Client: Which surface of the target, a nuclear transport factor 2 family protein from Microbacteriaceae, does this 91-residue minibinder cover?

Target: MPARAAAPDGYRGALDAYIAGTNTHDFDHVRPLLHPDVVFRFSDTDCTTLLAAQHYFENTWSVVQDEHYEAVDVAWRVPTPTTAIASYTYRWAGVIDGERRSGSGRATNVFVTGTDGRWVLAHEHLSPAP

Starting binder: MTWDQVAYAILQLLGPFIRGLAPEQAKELARKRLEKASPEELRELVRRDPARARLIVEAGERVAREEGGRMSPEDLAFLRDIVRRVREALA

Structure prediction before any mutation:
Amino acid sequence: MPARAAAPDGYRGALDAYIAGTNTHDFDHVRPLLHPDVVFRFSDTDCTTLLAAQHYFENTWSVVQDEHYEAVDVAWRVPTPTTAIASYTYRWAGVIDGERRSGSGRATNVFVTGTDGRWVLAHEHLSPAP
Amino acid sequence: MTWDQVAYAILQLLGPFIRGLAPEQAKELARKRLEKASPEELRELVRRDPARARLIVEAGERVAREEGGRMSPEDLAFLRDIVRRVREALA
Repeated sequence: MPARAAAPDGYRGALDAYIAGTNTHDFDHVRPLLHPDVVFRFSDTDCTTLLAAQHYFENTWSVVQDEHYEAVDVAWRVPTPTTAIASYTYRWAGVIDGERRSGSGRATNVFVTGTDGRWVLAHEHLSPAP
Repeated sequence: MTWDQVAYAILQLLGPFIRGLAPEQAKELARKRLEKASPEELRELVRRDPARARLIVEAGERVAREEGGRMSPEDLAFLRDIVRRVREALA
């Protein structure tokens, strides 16, 4: 398949695609959006390989039925032409053990692109709300 | 380690963890999972991850000593109970 063409402010689309991908509950829709050396820093553990990240996401989807995940109040910093940093409130909702539950916190995402113009997620850090 | 961090470790010992879970939710889920765990099930979970089990005992005892006065009586009782049960499950 051809490489995805770059678009102006393509990092905004990369975040949207990442959020949409996680809401498919299918890691095959998330994996192509990730840098091969991606790091996730979750509240309970770090995932420093794609395989570790896949297991973590799939475990979440198996526990949280019909999980919905969203980014709100997104603020961007773009320190270089190839690096974009999103800071946002994450929210999730779903059904755990037959009960509807939800939560929120703070997320930082770092997106990078190479010469092909394709933006991918290189780093995510989640922390509790203050 | 804080009580929040110990609670995440307990939840991870007792079963699957959830992306983005707040500390109070982790404490609630850990309590529910412990209530459902038989002694045999807990021994198996400890056997699979003895390093985490030892961390929970060591850090949990420290938290009970250092933060116990700031914890609700219910949380302190739960922490002491899981530390005791995990220690017993460590052969």

Consultant: It covers a site where helices and strands meet, lined by the target's Phe42, Tyr56, Tyr69, Tyr90 and Trp92, with Asp44, Val63 and Arg101 around it. A binder loop lies in this site, flanked by the binder's first two helices. Nothing here was made or tested; structures and binding effects alike are computed.

Client: Taking that binder as the parent sequence, what does L21K do? Its Leu21 rests against the target's Trp92.

Consultant: The change is predicted to weaken binding. The variant cannot be placed reliably on the target, perhaps because a flexible, charged lysine covers the indole ring less well than leucine.

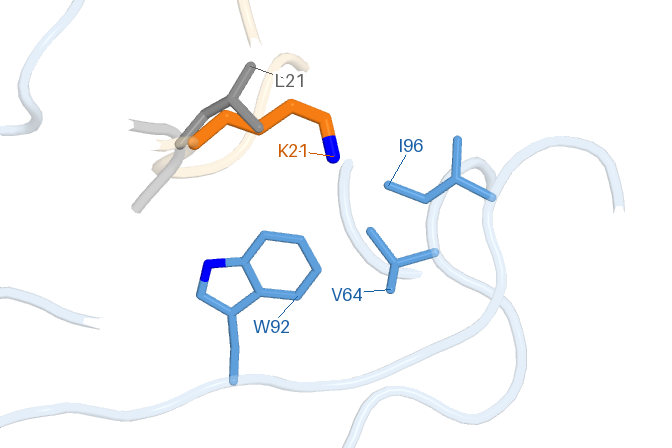
L21K overlaid on the parent pose near Val64, Trp92 and Ile96, with the old side chain gray, the new one orange and target residues blue. Each close-up shows one of several predicted models, with close polar atoms joined by dashes; the text follows the consensus of the predictions, so the two can differ.

Client: And F17K+R19V+G20W? The binder's Phe17 touches target Asp44 and Tyr56. Its Arg19 reaches among the target's aromatic rings, hydrogen bonding to Thr22 and forming a salt bridge with Glu67, while its Gly20 backbone bonds to Tyr90 and Trp92.

Consultant: Together they are predicted to weaken binding, and no dependable pose emerges. Valine lacks arginine's reach and charge, and tryptophan may crowd the loop, but their effects cannot be separated.

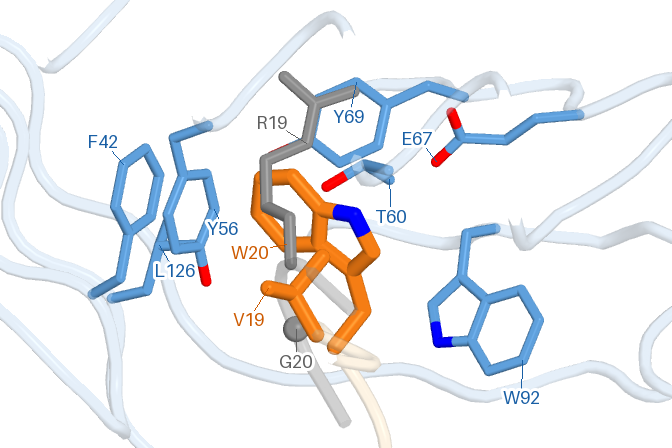
R19V and G20W with target Phe42, Tyr56, Glu67 and Trp92.

Client: What about Q12N+F17Y+K32E? Besides the Phe17 contacts, binder Gln12 hydrogen bonds to target Asp44, and binder Lys32 pairs with target Glu99 while sitting near the like-charged Arg101.

Consultant: This variant is predicted to strengthen binding and becomes the parent sequence. Asn12 keeps a hydrogen bond to Asp44, Tyr17 lies against Tyr56, and Glu32 pairs with Arg101, though it now sits near the acidic Glu99. Binder Leu29 also meets target Ile96. The reversed charge may help, but no single change can be credited.

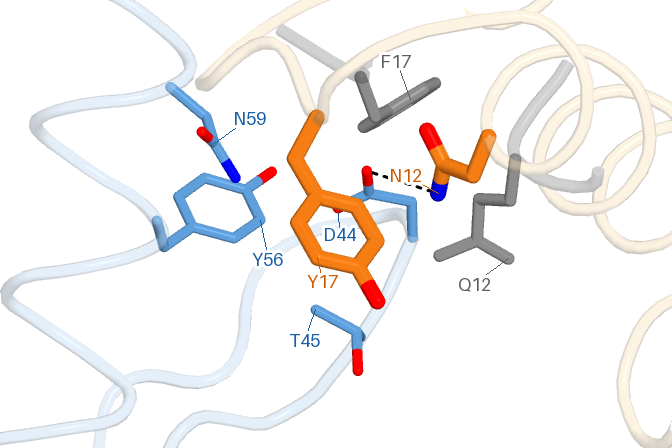
F17Y and Q12N with target Asp44, Thr45, Tyr56 and Asn59.

Client: How does N12Y+E32L fare? It replaces the binder's partners for target Asp44 and Arg101.

Consultant: Predicted binding is much weaker, with no trustworthy placement. Leucine cannot form the salt bridge, and tyrosine may be too bulky to take over asparagine's hydrogen bond.

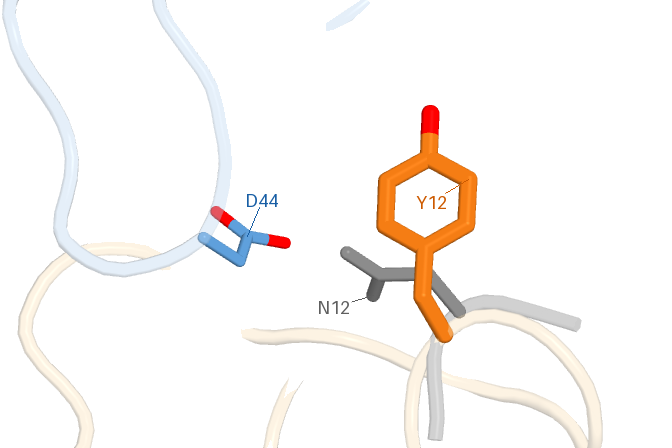
N12Y beside target Asp44.

Client: What does R19I do alone? Binder Arg19 contacts target Thr22, Glu67 and the aromatic lining.

Consultant: It is predicted to weaken binding sharply, leaving the pose uncertain. A hydrophobic side chain seems insufficient here: arginine offers both a long stem to lie along the rings and a charged tip for Glu67.

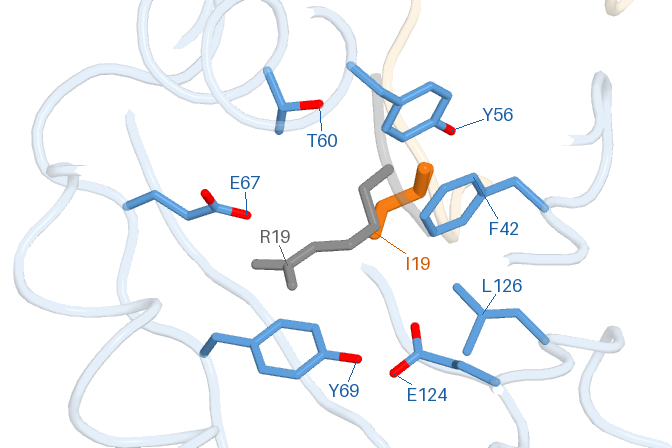
R19I among target Phe42, Tyr56, Glu67, Tyr69 and Leu126.

Client: Consider Y8F+P16E+R19E. Binder Tyr8 leans on target Ser43 and Asp44, Pro16 on Asn59 and Val63, and Arg19 pairs with Glu67.

Consultant: The combination is predicted to weaken binding greatly, and its position on the target is unresolved. Glutamate at 19 would put acid against acid, a likely penalty, though the other changes may contribute.

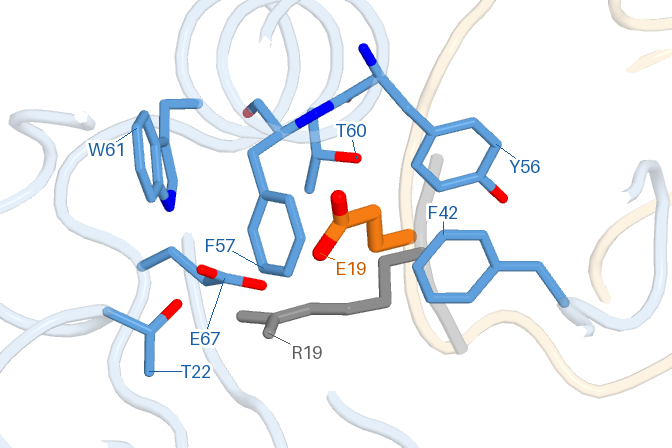
R19E overlaid on the parent pose near target Thr22, Phe42, Tyr56 and Glu67.

Client: And P16V+R33M? Binder Pro16 touches target Asn59 and Val63, while Arg33 only grazes Val63.

Consultant: These are predicted to strengthen binding greatly, and both enter the parent sequence. Val16 sits against Val63, and Met33 just brushes target Asp97. Nearby, binder Tyr17 gains contact with Asn59 and a backbone hydrogen bond to Thr60, although Arg19 loses its hold on Thr60. Removing proline's ring may let the loop settle differently while keeping a nonpolar contact.

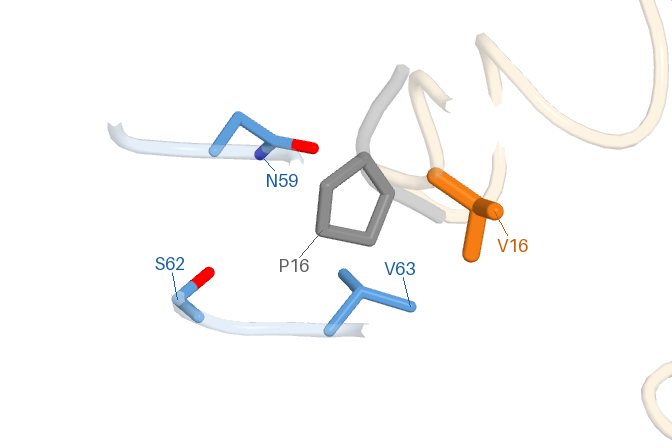
P16V with target Asn59, Ser62 and Val63.

Client: What happens with L21V+K36R? Binder Leu21 covers target Trp92, and Lys36 forms a salt bridge with target Asp97.

Consultant: The pair is predicted to weaken binding. Val21 keeps a backbone hydrogen bond to target Ser43 but seems too short to reach Trp92. Arg36 gives up the salt bridge and merely skims target Glu99. Either loss could matter.

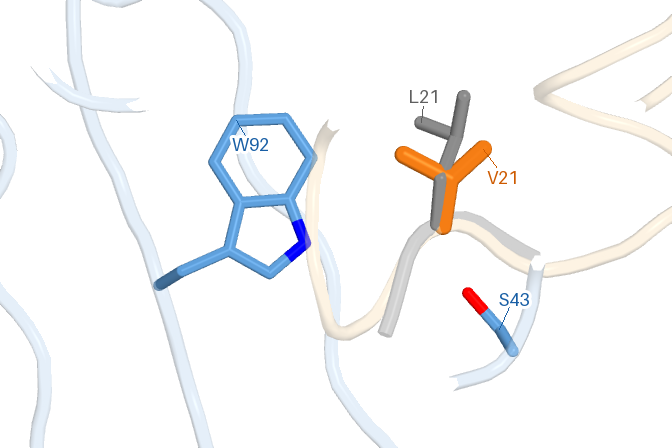
L21V with target Ser43 and Trp92.

Client: How about Y8A+Y17G? Binder Tyr8 lies on target Ser43 and Asp44, and Tyr17 on Thr45, Tyr56 and Asn59.

Consultant: A large drop in binding is predicted. The binder shifts, Ala8 makes only glancing contacts, and Gly17 offers just backbone hydrogen bonds. Binder Asn12 also loses its bond to Asp44. The two rings probably help hold the binder in register.

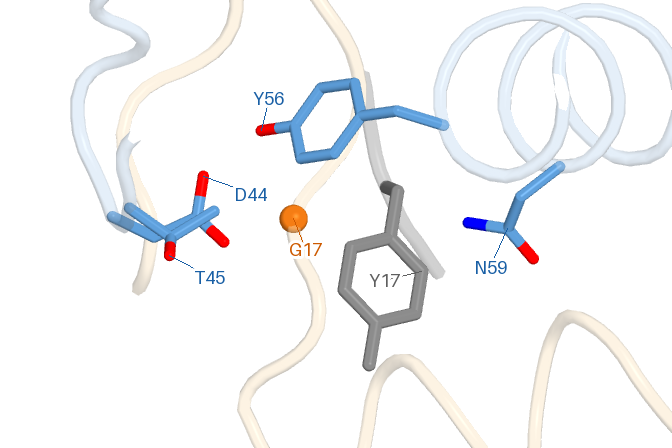
Y17G with target Asp44, Thr45, Tyr56 and Asn59.

Client: What of V16E, where the binder's valine touches target Val63?

Consultant: It is predicted to weaken binding severely, and no reliable complex results. A carboxylate is probably a poor neighbor for Val63, which cannot compensate it for lost water.

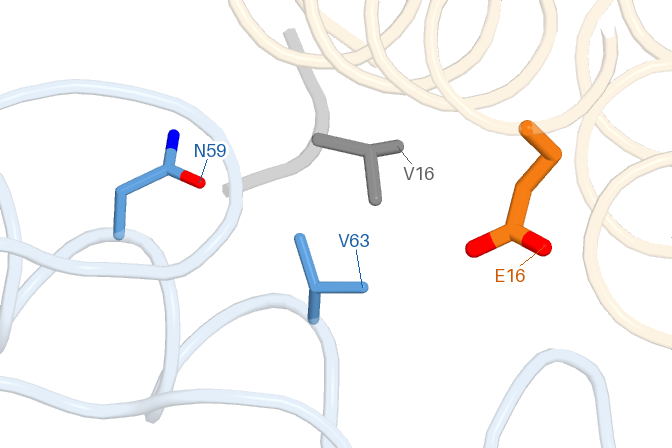
V16E overlaid on the parent pose near target Asn59 and Val63.

Client: Take Y17L+L29K+E32D. Binder Tyr17 contacts target Thr45, Tyr56 and Asn59, Leu29 touches Ile96, and Glu32 pairs with Arg101.

Consultant: Binding is predicted to be far weaker, with the placement in doubt. The variant removes an aromatic ring, puts charge beside a nonpolar residue and shortens an acid; any of these could be responsible.

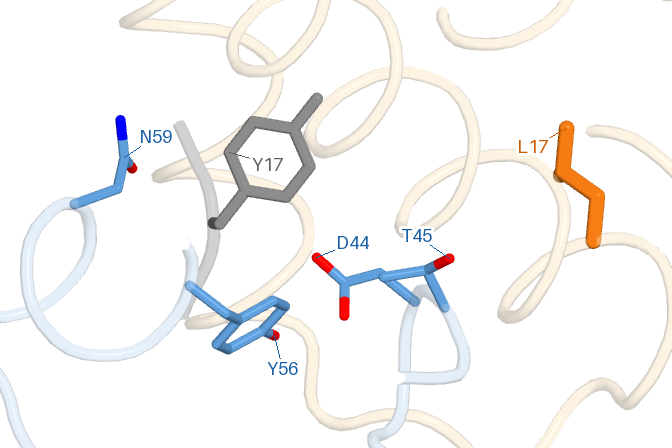
Y17L overlaid on the parent pose near target Thr45, Tyr56 and Asn59.

Client: What does M33R do? Binder Met33 has only a faint contact with target Asp97.

Consultant: Restoring arginine is predicted to strengthen binding, so it joins the parent sequence. Arg33 now forms a salt bridge with Asp97, the likely source of the gain. Since this undoes R33M, it also points to Val16 as the useful half of P16V+R33M.

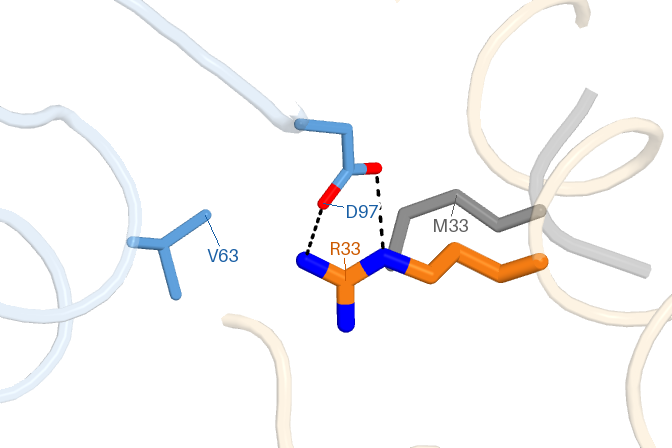
M33R with target Val63 and Asp97.

Client: And Y17P+E32S? Binder Tyr17 has its ring contacts plus backbone hydrogen bonds to target Asn59 and Thr60, while Glu32 pairs with target Arg101.

Consultant: That is predicted to weaken binding markedly. Pro17 touches Thr60 and Val63 but loses those hydrogen bonds, Ser32 finds no lasting partner, and binder Tyr8 leaves Ser43 and Asp44. Binder Glu28 takes over Arg101, apparently without making up the loss. Proline's lack of a backbone NH may be part of the cost.

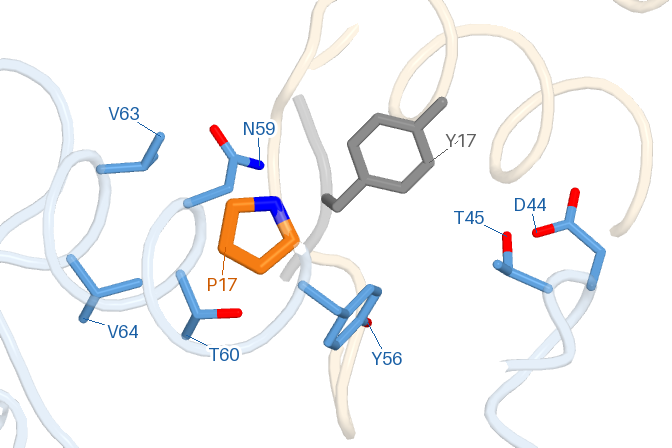
Y17P with target Tyr56, Asn59, Thr60 and Val63.

Client: What about Y8Q by itself? Binder Tyr8 spans target Ser43 and Asp44.

Consultant: The prediction is for much weaker binding. Gln8 retains Asp44 but not Ser43, and binder Pro23 parts from target Pro128. A broad, rigid ring probably supports this edge better than a flexible amide.

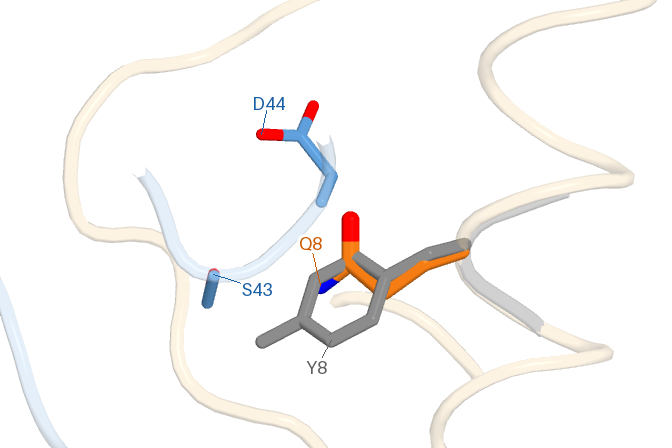
Y8Q with target Ser43 and Asp44.

Client: How does V16S fare, at the binder's contact with target Val63?

Consultant: It is predicted to weaken binding substantially. Ser16 holds no consistent contact, the binder moves, and its Tyr17 and Ile18 lose backbone hydrogen bonds to target Thr60 and Tyr56, respectively. Valine's nonpolar bulk seems to position the neighboring loop residues.

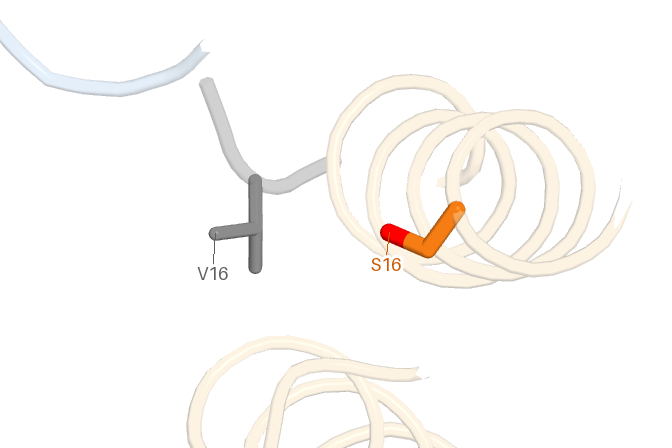
V16S with the parent binder overlaid on the new pose, and no target residue near enough to draw.

Client: Consider Y8D+N12H+Q25Y. Binder Tyr8 covers target Ser43 and Asp44, Asn12 hydrogen bonds to Asp44, and Gln25 bonds to the backbone of target Ser102.

Consultant: This set is predicted to weaken binding considerably. His12 keeps the Asp44 bond, but Asp8 puts its own negative charge beside that residue. Tyr25 trades its hydrogen bond for contact with target Ile96 and Arg101, and binder Arg19 loses its bond to Thr22. Repulsion at position 8 is one plausible cause among several.

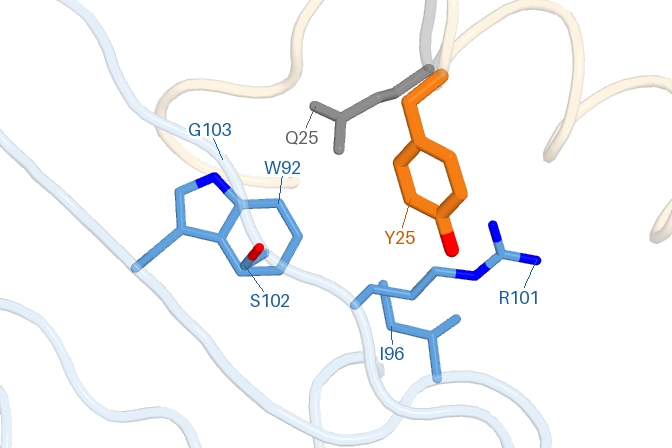
Q25Y with target Trp92, Ile96, Arg101 and Ser102.

Client: What happens with Y17Q+G20H+L21F? Binder Tyr17 lies against target Thr45, Tyr56 and Asn59, Gly20 bonds to Tyr90 and Trp92, and Leu21 touches Trp92.

Consultant: The variant is predicted to weaken binding. His20 does gain hydrogen bonds to target Glu67 and Trp92, and Phe21 reaches Ile96. However, Gln17 loses Thr45 and the backbone bonds to Thr60, and binder Arg19 leaves Thr22. The added bulk may displace interactions worth more than those it brings.

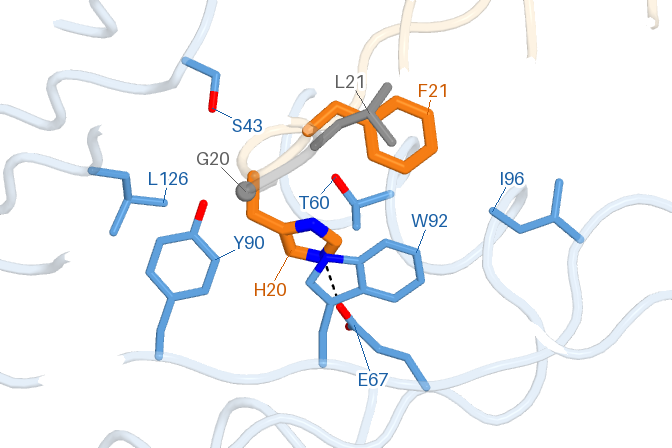
G20H and L21F with target Glu67, Tyr90, Trp92 and Ile96.

Client: And I18L? Binder Ile18 nestles against target Val63 and Val64, with a backbone hydrogen bond to Tyr56.

Consultant: This swap is predicted to weaken binding. Leu18 keeps Val64 and Tyr56 but exchanges Val63 for Trp92, while binder Tyr17 and Arg19 each give up backbone bonding to Thr60. The side chains are the same size, so isoleucine's branch near the backbone probably fits the loop better.

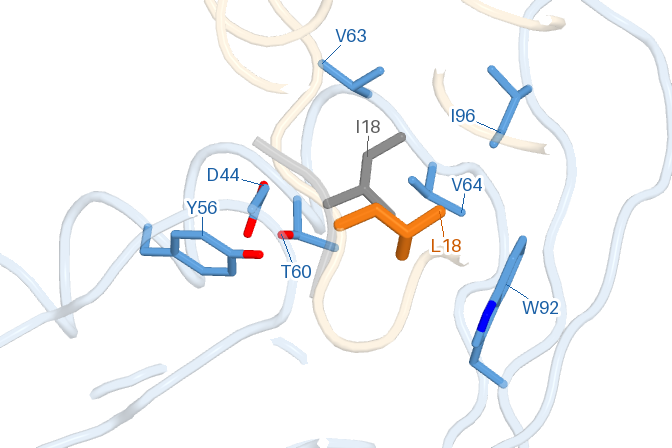
I18L with target Thr60, Val63, Val64 and Trp92.

Client: What about V16T+G20A+E28Y? Binder Val16 touches target Val63, Gly20 bonds to Tyr90 and Trp92, and Glu28 hardly reaches Arg101.

Consultant: They are predicted to weaken binding strongly, with no credible pose. Threonine makes a nonpolar contact more polar, and alanine may restrict a backbone shape open to glycine, but neither change is isolated.

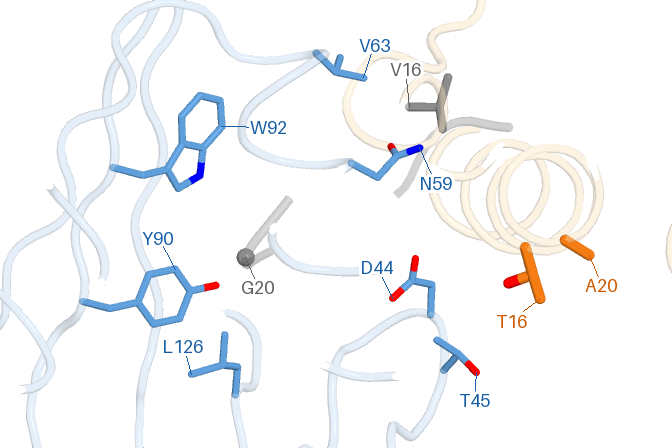
G20A and V16T overlaid on the parent pose near target Val63, Tyr90 and Trp92.

Client: Which design is best overall?

Consultant: The one carrying Q12N+P16V+F17Y+K32E. It is predicted to bind far more strongly than the starting binder, and its modelled interface is well defined.

Final binder: MTWDQVAYAILNLLGVYIRGLAPEQAKELARERLEKASPEELRELVRRDPARARLIVEAGERVAREEGGRMSPEDLAFLRDIVRRVREALA

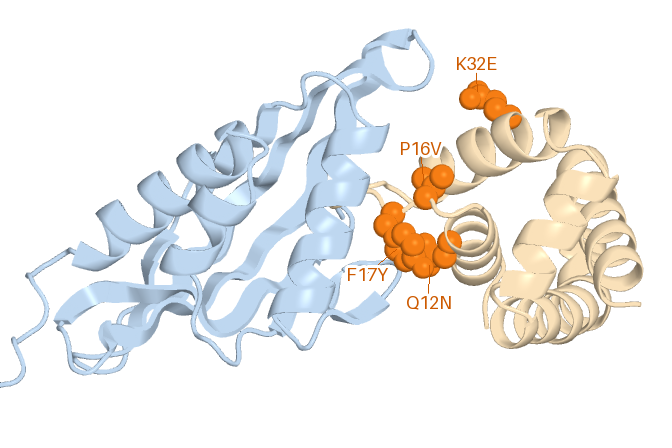
The whole final complex, with the target pale blue, the binder pale orange and side chains that differ from the start as orange spheres.

Client: So what does this target want from a binder?

Consultant: The predictions favor a closely fitted loop at binder positions 16 to 21. Arg19 reaches through the target's aromatic lining to Glu67 and Thr22, with nonpolar, branched Val16 and Ile18 against the target's Val63 and Val64. Tyr17 against Tyr56, a compact Gly20 and Leu21 over Trp92 complete the loop, although the preferences at 17 and 20 rest on combined changes.

On the flanks, they favor the binder's aromatic Tyr8 over target Ser43 and Asp44, a hydrogen bond donor at 12 for Asp44, and complementary charges: Glu32 for target Arg101 and Arg33 for target Asp97. They argue against replacing Arg19, putting a polar or charged residue at 16 or lysine at 21, removing the rings at 8 and 17, or assuming that a similar or larger side chain will fit the loop equally well.